# Side-chain swaps in a minibinder against a DUF6285 domain-containing protein

Target, a DUF6285 domain-containing protein: MPPPHDAPGPGELVAAVREFLERDVLGALSGRTRFHALVAINVLGIVERELDLGPGQAERHRARLRDLGFPDDAALAAAIRDGALDDRHAELKDALTAMVRDKLAVADPRHLDD

Starting binder: MTREQRRKVKRLGEKAANLAYAKFRLTAATEEHGAGSPEARKWKIKLAEALKEVLDALKALTDDDLRNPEARDPILKIFVKIFEAL

Folding the sequences together gives this model.
């Protein structure tokens, strides 16, 4: 368990900046500047989720590669091209679906709830 | 291959191509203009949209589609394209 005084971590700092922009700054902006602020808020949310979700996603991705029998992405890609997974289509579809869902969880999690 | 299977394969291929394009444009914008640039930020949003469309197209595939050799072979080629774009 980390000490209570190791905060703020980078994710907490990013969240603080995003919340400031969203709560205190955005309402005072209009036009082009407001549009750019909305995009910045969105990008900060992406970074925040990358920091929060990334380690767990990396572990699950390694486990998926291991369960399919491959040491890395390049080996899996080559195996798919070579037809080595032709008898494991449902397993491959499920793995690919999970990979896409992990990418969406960072990029825009609203697409996962809908 | 049924009419519905043909539509699903075509849609999956189109969405896979859009994903690869969005990934390419994000990579290019990042290298040329920087990750925080307006162009890179635009393509991050477009990449998320492309990912969602690929997800929906994958979820539309059934076990019957994967068992039909006529549909299965094109689907597996498209799976490679999706995986390489992630």
């Amino acid at each position: 368990m980390p000490p209570p005084h190791d905060a703020p971590g980078p994710g907490e700092l990013v969240a603080a900046v995003r919340e400031f922009l969203e709560r205190d700054v955005l309402g005072a902006l209009s036009g082009r500047t407001r549009f750019h602020a909305l995009v910045a808020i969105n990008v900060l949310g992406i970074v925040e989720r990358e920091l929060d979700l990334g380690p767990g996603q990396a572990e699950r991705h390694r486990a998926r590669l291991r369960d399919l029998g491959f040491p890395d992405d390049a080996a899996l890609a080559a195996a798919i091209r070579d037809g080595a997974l032709d008898d494991r289509h449902a397993e491959l579809k499920d793995a690919l679906t999970a990979m896409v869902r992990d990418k969406l969880a960072v990029a825009d999690p609203r697409h996962l709830d809908d | 291959m049924t009419r519905e299977q043909r539509r699903k394969v075509k849609r999956l291929g189109e969405k896979a191509a859009n994903l690869a394009y969005a990934k390419f444009r994000l990579t290019a914008a990042t290298e040329e203009h920087g990750a925080g640039s307006p162009e890179a930020r635009k393509w991050k949003i477009k990449l998320a949209e492309a990912l969602k469309e690929v997800l929906d197209a994958l979820k539309a595939l059934t076990d019957d589609d994967l068992r039909n050799p006529e549909a299965r072979d094109p689907i597996l080629k498209i799976f490679v394209k999706i995986f390489e774009a992630l």

All structures and outcomes here come from computational prediction, not from measurement.

## The middle of binder helix 2

Step 1. If the binder carried Ala48Leu, would its predicted binding get stronger?

Result: No, it would weaken instead. Binder Ala48 rests against target Ala107. Leucine also reaches target Asp108, but binder Arg41 loses target Val39 and Val43, and binder Leu76 loses target Asp86. The extra bulk may shift the whole binder. The template, meaning the best design so far and the basis for each step, remains the starting sequence.

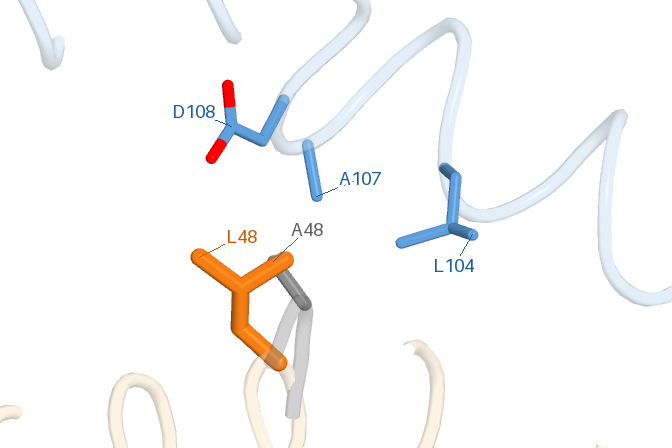
Ala48Leu beside target Leu104, Ala107 and Asp108, with the old side chain gray, the new one orange and target residues blue. The close-ups each come from a single predicted structure, whose polar contacts are dashed; a bond that most other predictions lack is treated as absent in the text.

Step 2. Up, down, or flat: predicted binding after Ile45Tyr?

Result: Flat. Binder Ile45 only grazes target Asn42, and tyrosine finds no lasting partner, so this position seems to contribute little. Binder Arg41 slips off target Val43 and binder Ala48 off target Ala107, at no evident cost. The template keeps isoleucine.

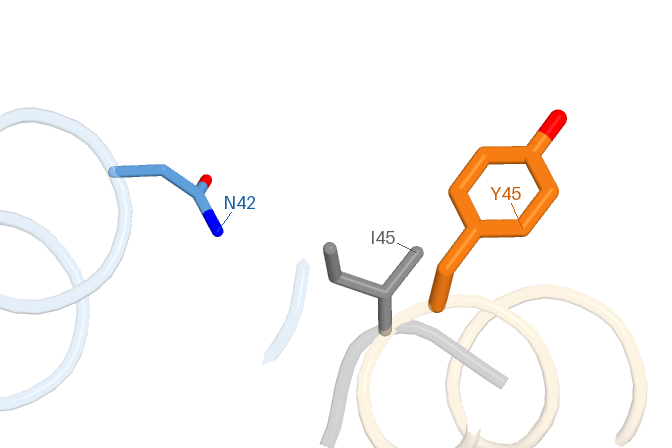
Ile45Tyr, shown with target Asn42.

Step 3. Answer with up, down, or flat: how does Ala48Phe + Glu84Ala affect modelled binding?

Result: Down, by a wide margin. Binder Phe48 spreads beyond target Ala107 to Leu104 and Asp108, while on binder helix 4, Ala84 gives up the glutamate's salt bridge to target Arg81. Crowding at 48, the missing charge pair or both could be responsible. Neither swap is kept.

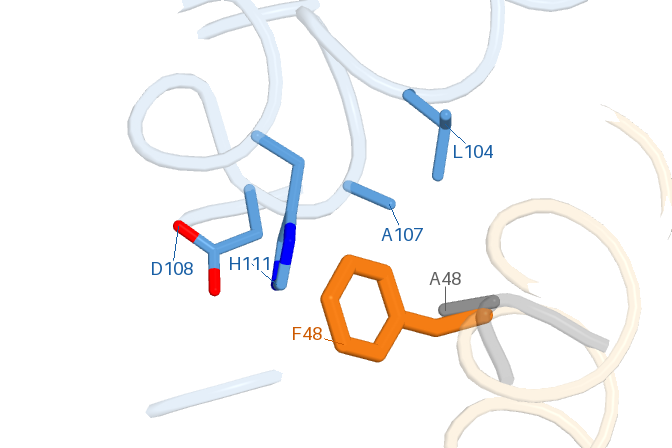
Ala48Phe among target Leu104, Ala107, Asp108 and His111.

Step 4. Would a binder carrying Leu58Gln + Leu86Asp be expected to bind more strongly?

Result: No, it would be expected to weaken greatly. In the template, binder Leu58 on helix 2 touches target Leu96. Leu86, the binder's last residue, lies against target Met99, Val100 and Lys103, with a backbone hydrogen bond to that lysine. The variant cannot be placed reliably, so its contacts are unknown, but polar groups probably suit this greasy surface poorly. Both leucines stay.

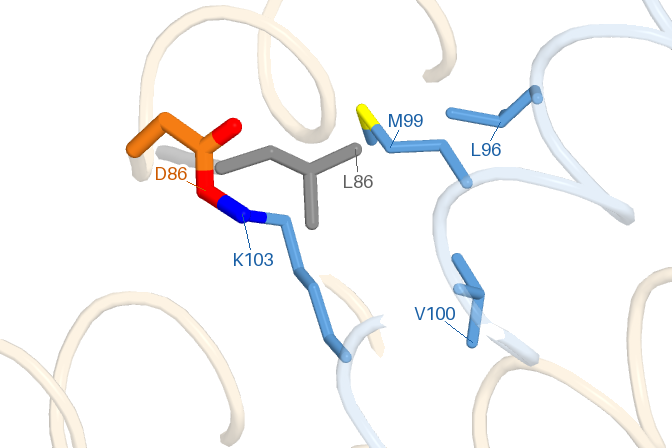
Leu86Asp, shown with target Leu96, Met99, Val100 and Lys103.

Step 5. Up, down, or flat: computed binding after Ala48Glu + Leu51Ala?

Result: Sharply down. Binder Leu51 normally covers target Lys103 and Leu104, next to where binder Ala48 meets target Ala107. No dependable binding arrangement emerges for the variant. Trimming the leucine plausibly removes useful nonpolar surface, and glutamate may bring unwelcome bulk and charge near target Asp108, but the effects cannot be separated. The template is unchanged.

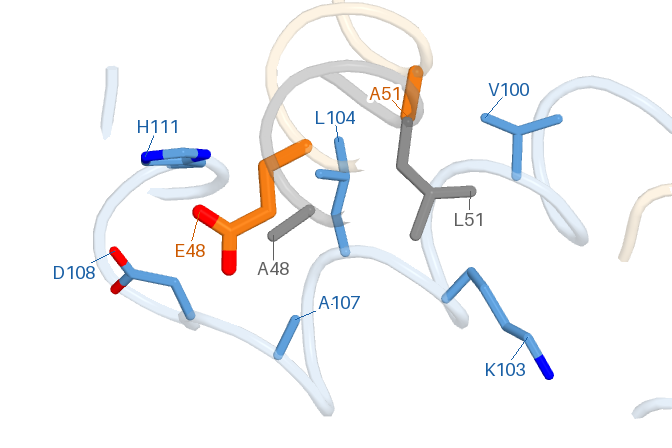
Ala48Glu + Leu51Ala, shown with target Val100, Lys103, Leu104, Ala107, Asp108 and His111.

Step 6. Does the Ala48Trp variant send predicted binding up or down, or leave it flat?

Result: Far down. Tryptophan keeps alanine's contact with target Ala107 and extends to target Ile46, while binder Arg41 again loses target Val39 and Val43. Leucine hurts here and tryptophan hurts more, which suggests that helix 2 needs a small residue at 48 to sit close. Alanine stays.

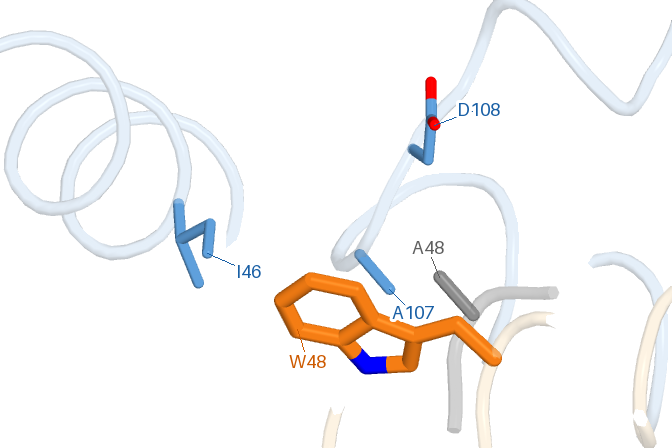
Ala48Trp with target Ile46, Ala107 and Asp108.

## Toward the start of binder helix 2

Step 7. If the binder carried Arg41Gln, would its modelled binding get stronger?

Result: Yes, it would get stronger. Binder Arg41 lies across target Val39 and Val43. Glutamine keeps Val39 and trades Val43 for target Asn42, with which it forms a hydrogen bond. Amides pair readily, though the gain could equally come from taking a long, positively charged side chain off a nonpolar patch. Arg41Gln enters the template.

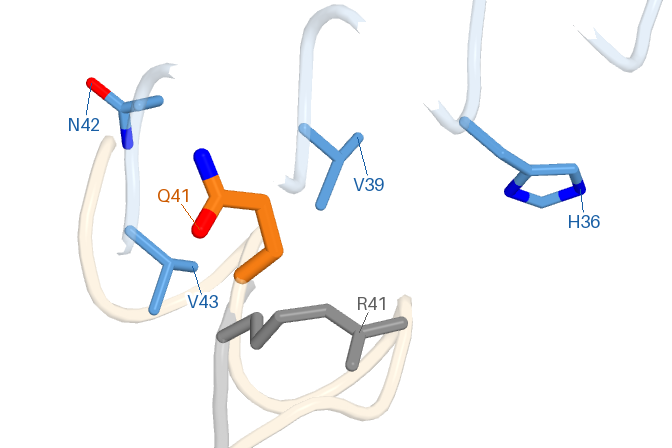
Arg41Gln facing target His36, Val39, Asn42 and Val43.

## Around the target's long helix and Arg81

Step 8. Up, down, or flat: expected binding after Leu66His?

Result: Flat. Leu66, on binder helix 3, touches target His89 and Lys93, and histidine retains only His89. Elsewhere, binder Leu51 picks up target Val100. The site appears to tolerate a more polar residue without benefiting from it, and the template keeps leucine.

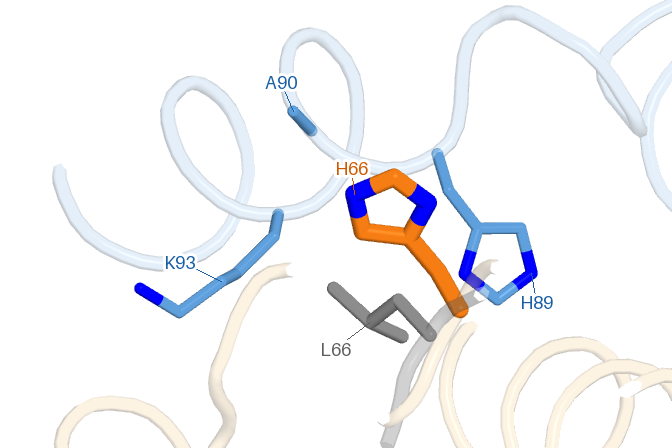
Leu66His near target His89, Ala90 and Lys93.

Step 9. Answer with up, down, or flat: what does Leu55Phe + Phe79Ala do to predicted binding?

Result: Down. On binder helix 2, Phe55 keeps the leucine's contacts with target Val100, Arg101 and Leu104 and adds Thr97 and Leu112. On helix 4, binder Phe79 sits against target Leu92, Lys93 and Leu96, whereas alanine scarcely reaches the leucines. Binder Gln41 also loses its hydrogen bond to target Asn42. The gap at 79 may outweigh anything gained at 55, although neither swap is tested alone. Both are dropped.

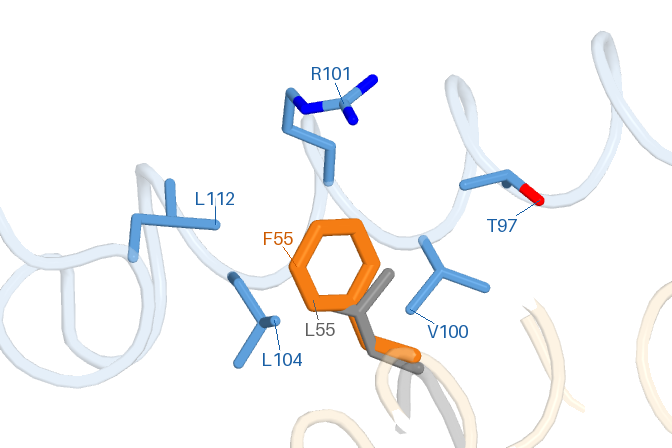
Leu55Phe among target Thr97, Val100, Arg101, Leu104 and Leu112.

Step 10. With Arg72Leu + Val80Tyr, would computed binding get stronger?

Result: Yes, it would strengthen. Both swaps lie on binder helix 4. Leu72 keeps the arginine's contact with target His89 but not with Asp86, and binder Tyr80 adds target Ala77 to the Ile80 and Arg81 that valine already reaches. Binder Phe83 gains target Ile80 and binder Leu66 gains target Ala90, while the salt bridge from binder Glu84 to target Arg81 disappears. Broader nonpolar packing may explain the gain, but the credit belongs to the pair. Both join the template.

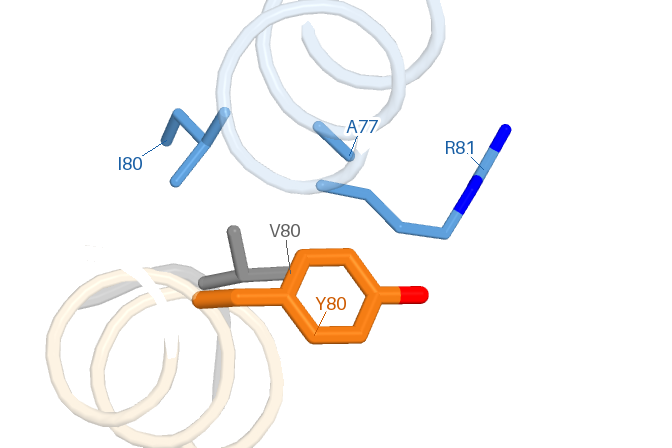
Val80Tyr beside target Ala77, Ile80 and Arg81.

Step 11. Up, down, or flat: modelled binding after Ala48Phe + Phe79Gln?

Result: Steeply down. Binder Ala48 only brushes the target in this template, whereas phenylalanine presses on target Ile46 and Ala107. Binder Gln79 loses target Lys93 and sets a polar amide against target Leu92 and Leu96. Binder Pro38 and Gln41 also part from target Phe35 and Asn42, respectively. This fits bulk at 48 displacing helix 2, though losing the ring at 79 may matter too. The template stands.

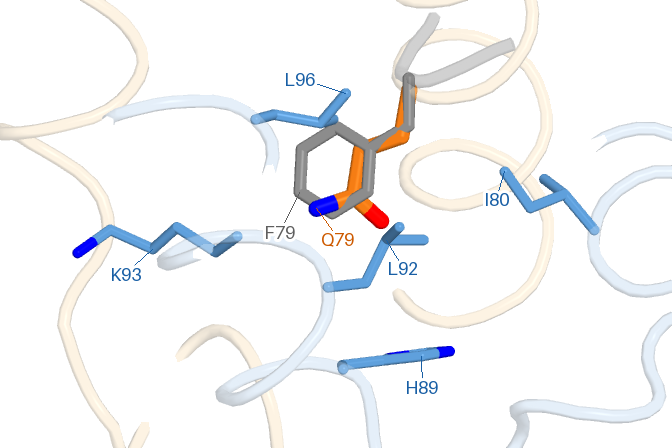
Phe79Gln with target Ile80, His89, Leu92, Lys93 and Leu96.

Step 12. Is predicted binding up, down, or flat in the Lys52Ala + Tyr80Val variant?

Result: Flat. On binder helix 2, Ala52 touches target His111 just as lysine does. Returning to valine at binder position 80 gives up target Ala77, but binder Glu84 regains its salt bridge to target Arg81. These changes may offset each other, and they caution against crediting tyrosine alone for step 10. The template retains Lys52 and Tyr80.

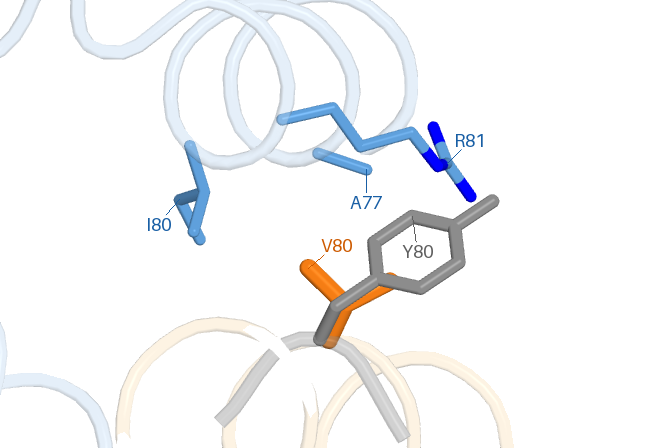
Tyr80Val beside target Ala77, Ile80 and Arg81.

## The flanks near target Val39 and Asp86

Step 13. If the binder carried Gln41Asp, would its predicted binding get stronger?

Result: No, it would stay about the same. Aspartate touches target Val39 and Val43 and lacks glutamine's hydrogen bond to target Asn42. That bond therefore looks dispensable, although a new salt bridge from binder Lys52 to target Asp114 may compensate. Glutamine and aspartate are both shorter than arginine and free of positive charge, which may be what counts here. Gln41 stays.

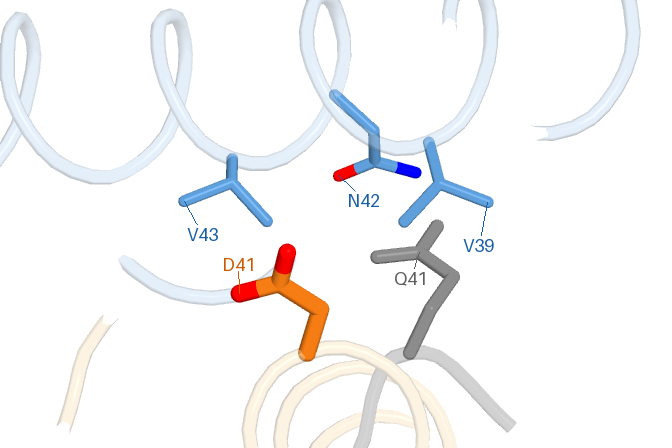
Gln41Asp facing target Val39, Asn42 and Val43.

Step 14. Up, down, or flat: computed binding after Lys44Arg + Leu76Arg?

Result: Up. On helix 4, binder Leu76 touches target His89, whereas arginine lies along target Ile80 and forms a salt bridge with Asp86 in a target loop. Binder Ile75 and Phe79 now meet target His89. On helix 2, binder Arg44 only skims the target, including the Ile46 on which lysine rests. The contacts point to the new charge pair as the likelier cause, but no variant isolates it. Both swaps are carried forward.

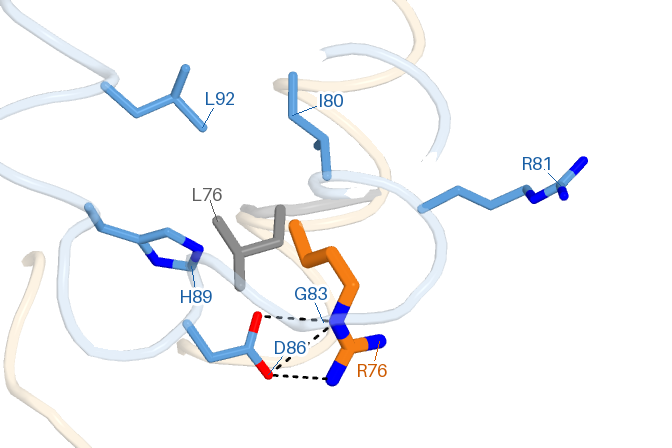
Leu76Arg among target Ile80, Arg81, Gly83, Asp86, His89 and Leu92.

Step 15. Answer with up, down, or flat: how does Leu72Arg + Ile75Arg affect expected binding?

Result: Flat. Binder Leu72 touches target Asp86 in this template, and arginine there has no stable partner. Binder Arg75 replaces isoleucine's packing against target His89 with a hydrogen bond, while binder Phe79 loses target Lys93. More positive charge on this stretch of helix 4 apparently brings no net benefit, and neither swap is adopted.

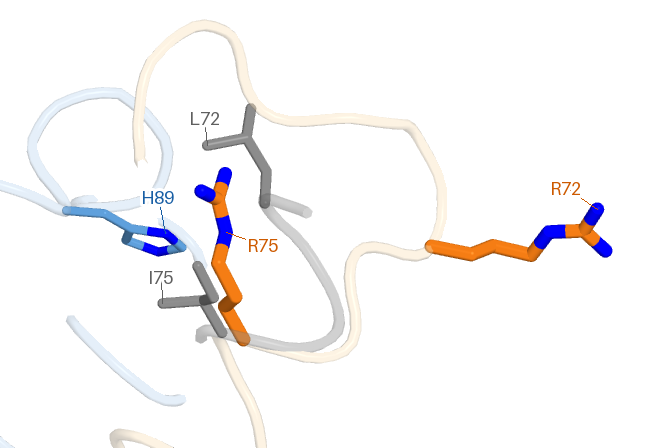
Leu72Arg + Ile75Arg near target His89, with the old binder overlaid on the new pose.

Step 16. Would Pro38Tyr + Leu58Val make modelled binding stronger?

Result: No, it would hardly change. Early in binder helix 2, Pro38 touches target Phe35 and His36, and tyrosine keeps only Phe35. Binder Val58 falls short of target Leu96, the leucine's partner, while binder Leu55 and Lys59 gain target Thr97. Neighbours may thus make up for a smaller side chain that is still nonpolar. The template is unchanged.

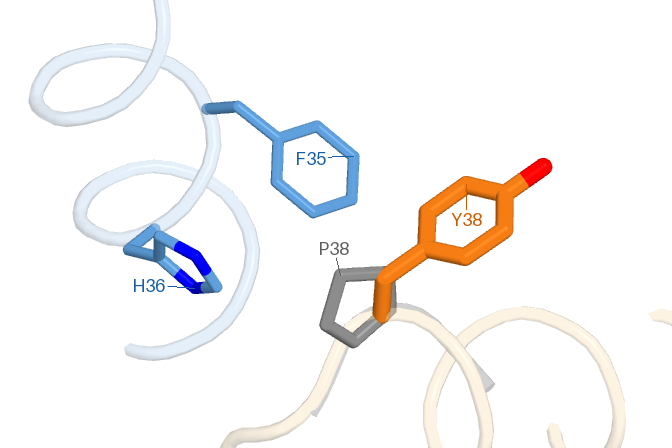
Pro38Tyr beside target Phe35 and His36.

Step 17. Up, down, or flat: predicted binding after Lys59Asn + Tyr80Glu?

Result: Flat. Asparagine at 59, on binder helix 2, removes a positive charge close to target Arg101 and makes only glancing contact with target Lys93 and Thr97. Binder Glu80 loses the tyrosine's packing against target Ala77 and Ile80, but both it and binder Glu84 form salt bridges with target Arg81. Better charge matching may balance the lost packing. Neither swap is kept.

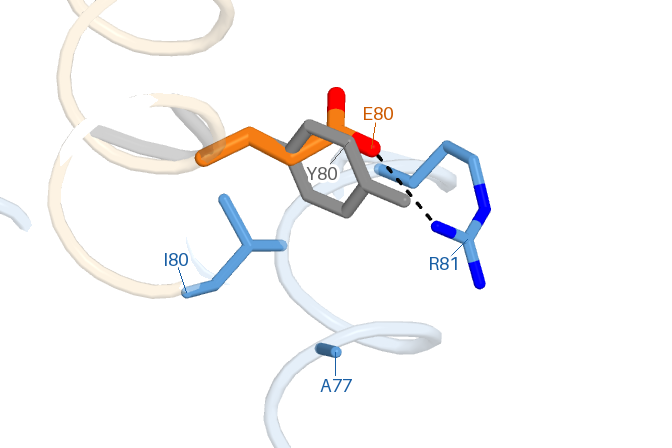
Tyr80Glu beside target Ala77, Ile80 and Arg81.

## The interface as a whole

The best design is the template from step 14, which carries Arg41Gln + Lys44Arg + Arg72Leu + Leu76Arg + Val80Tyr. It is predicted to bind far better than the start, and its interface is modelled with confidence.

Its sequence: MTREQRRKVKRLGEKAANLAYAKFRLTAATEEHGAGSPEAQKWRIKLAEALKEVLDALKALTDDDLRNPEALDPIRKIFYKIFEAL

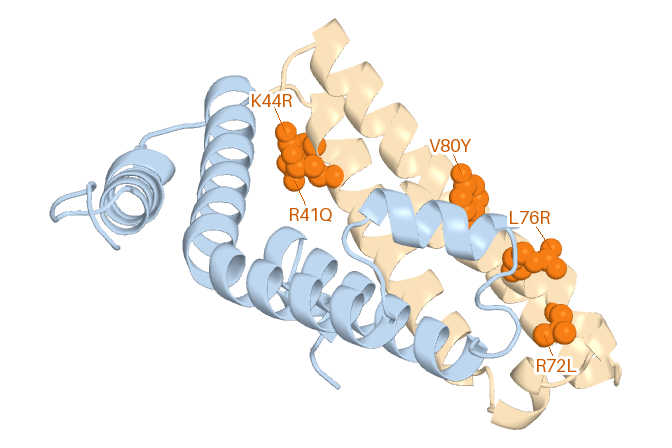
The whole final complex, with the target pale blue, the binder pale orange and the side chains that differ from the start as orange spheres.

The predictions favor a nonpolar core against the target helix running through Leu92, Leu96, Met99, Val100 and Leu104. Binder Leu51, Leu55, Leu58, Phe79, Phe83 and Leu86 supply it. Every variant that puts alanine or a polar residue at 51, 58, 79 or 86 fares worse, though always alongside a second swap, and the case for Phe83 rests on its contacts alone.

Around that core, they favor glutamine or aspartate over arginine at binder position 41. They also favor binder Arg76 within reach of target Asp86, introduced together with binder Arg44. Binder Leu72 and Tyr80 help as a pair, yet neither appears essential, and binder positions 38, 45, 52, 59, 66 and 75 accept the alternatives tried.

Besides a stripped or polar core, the clearest thing to avoid is bulk at binder position 48, opposite target Ala107. Larger side chains there can touch more of the target, yet every variant that replaces the alanine is predicted to bind more weakly.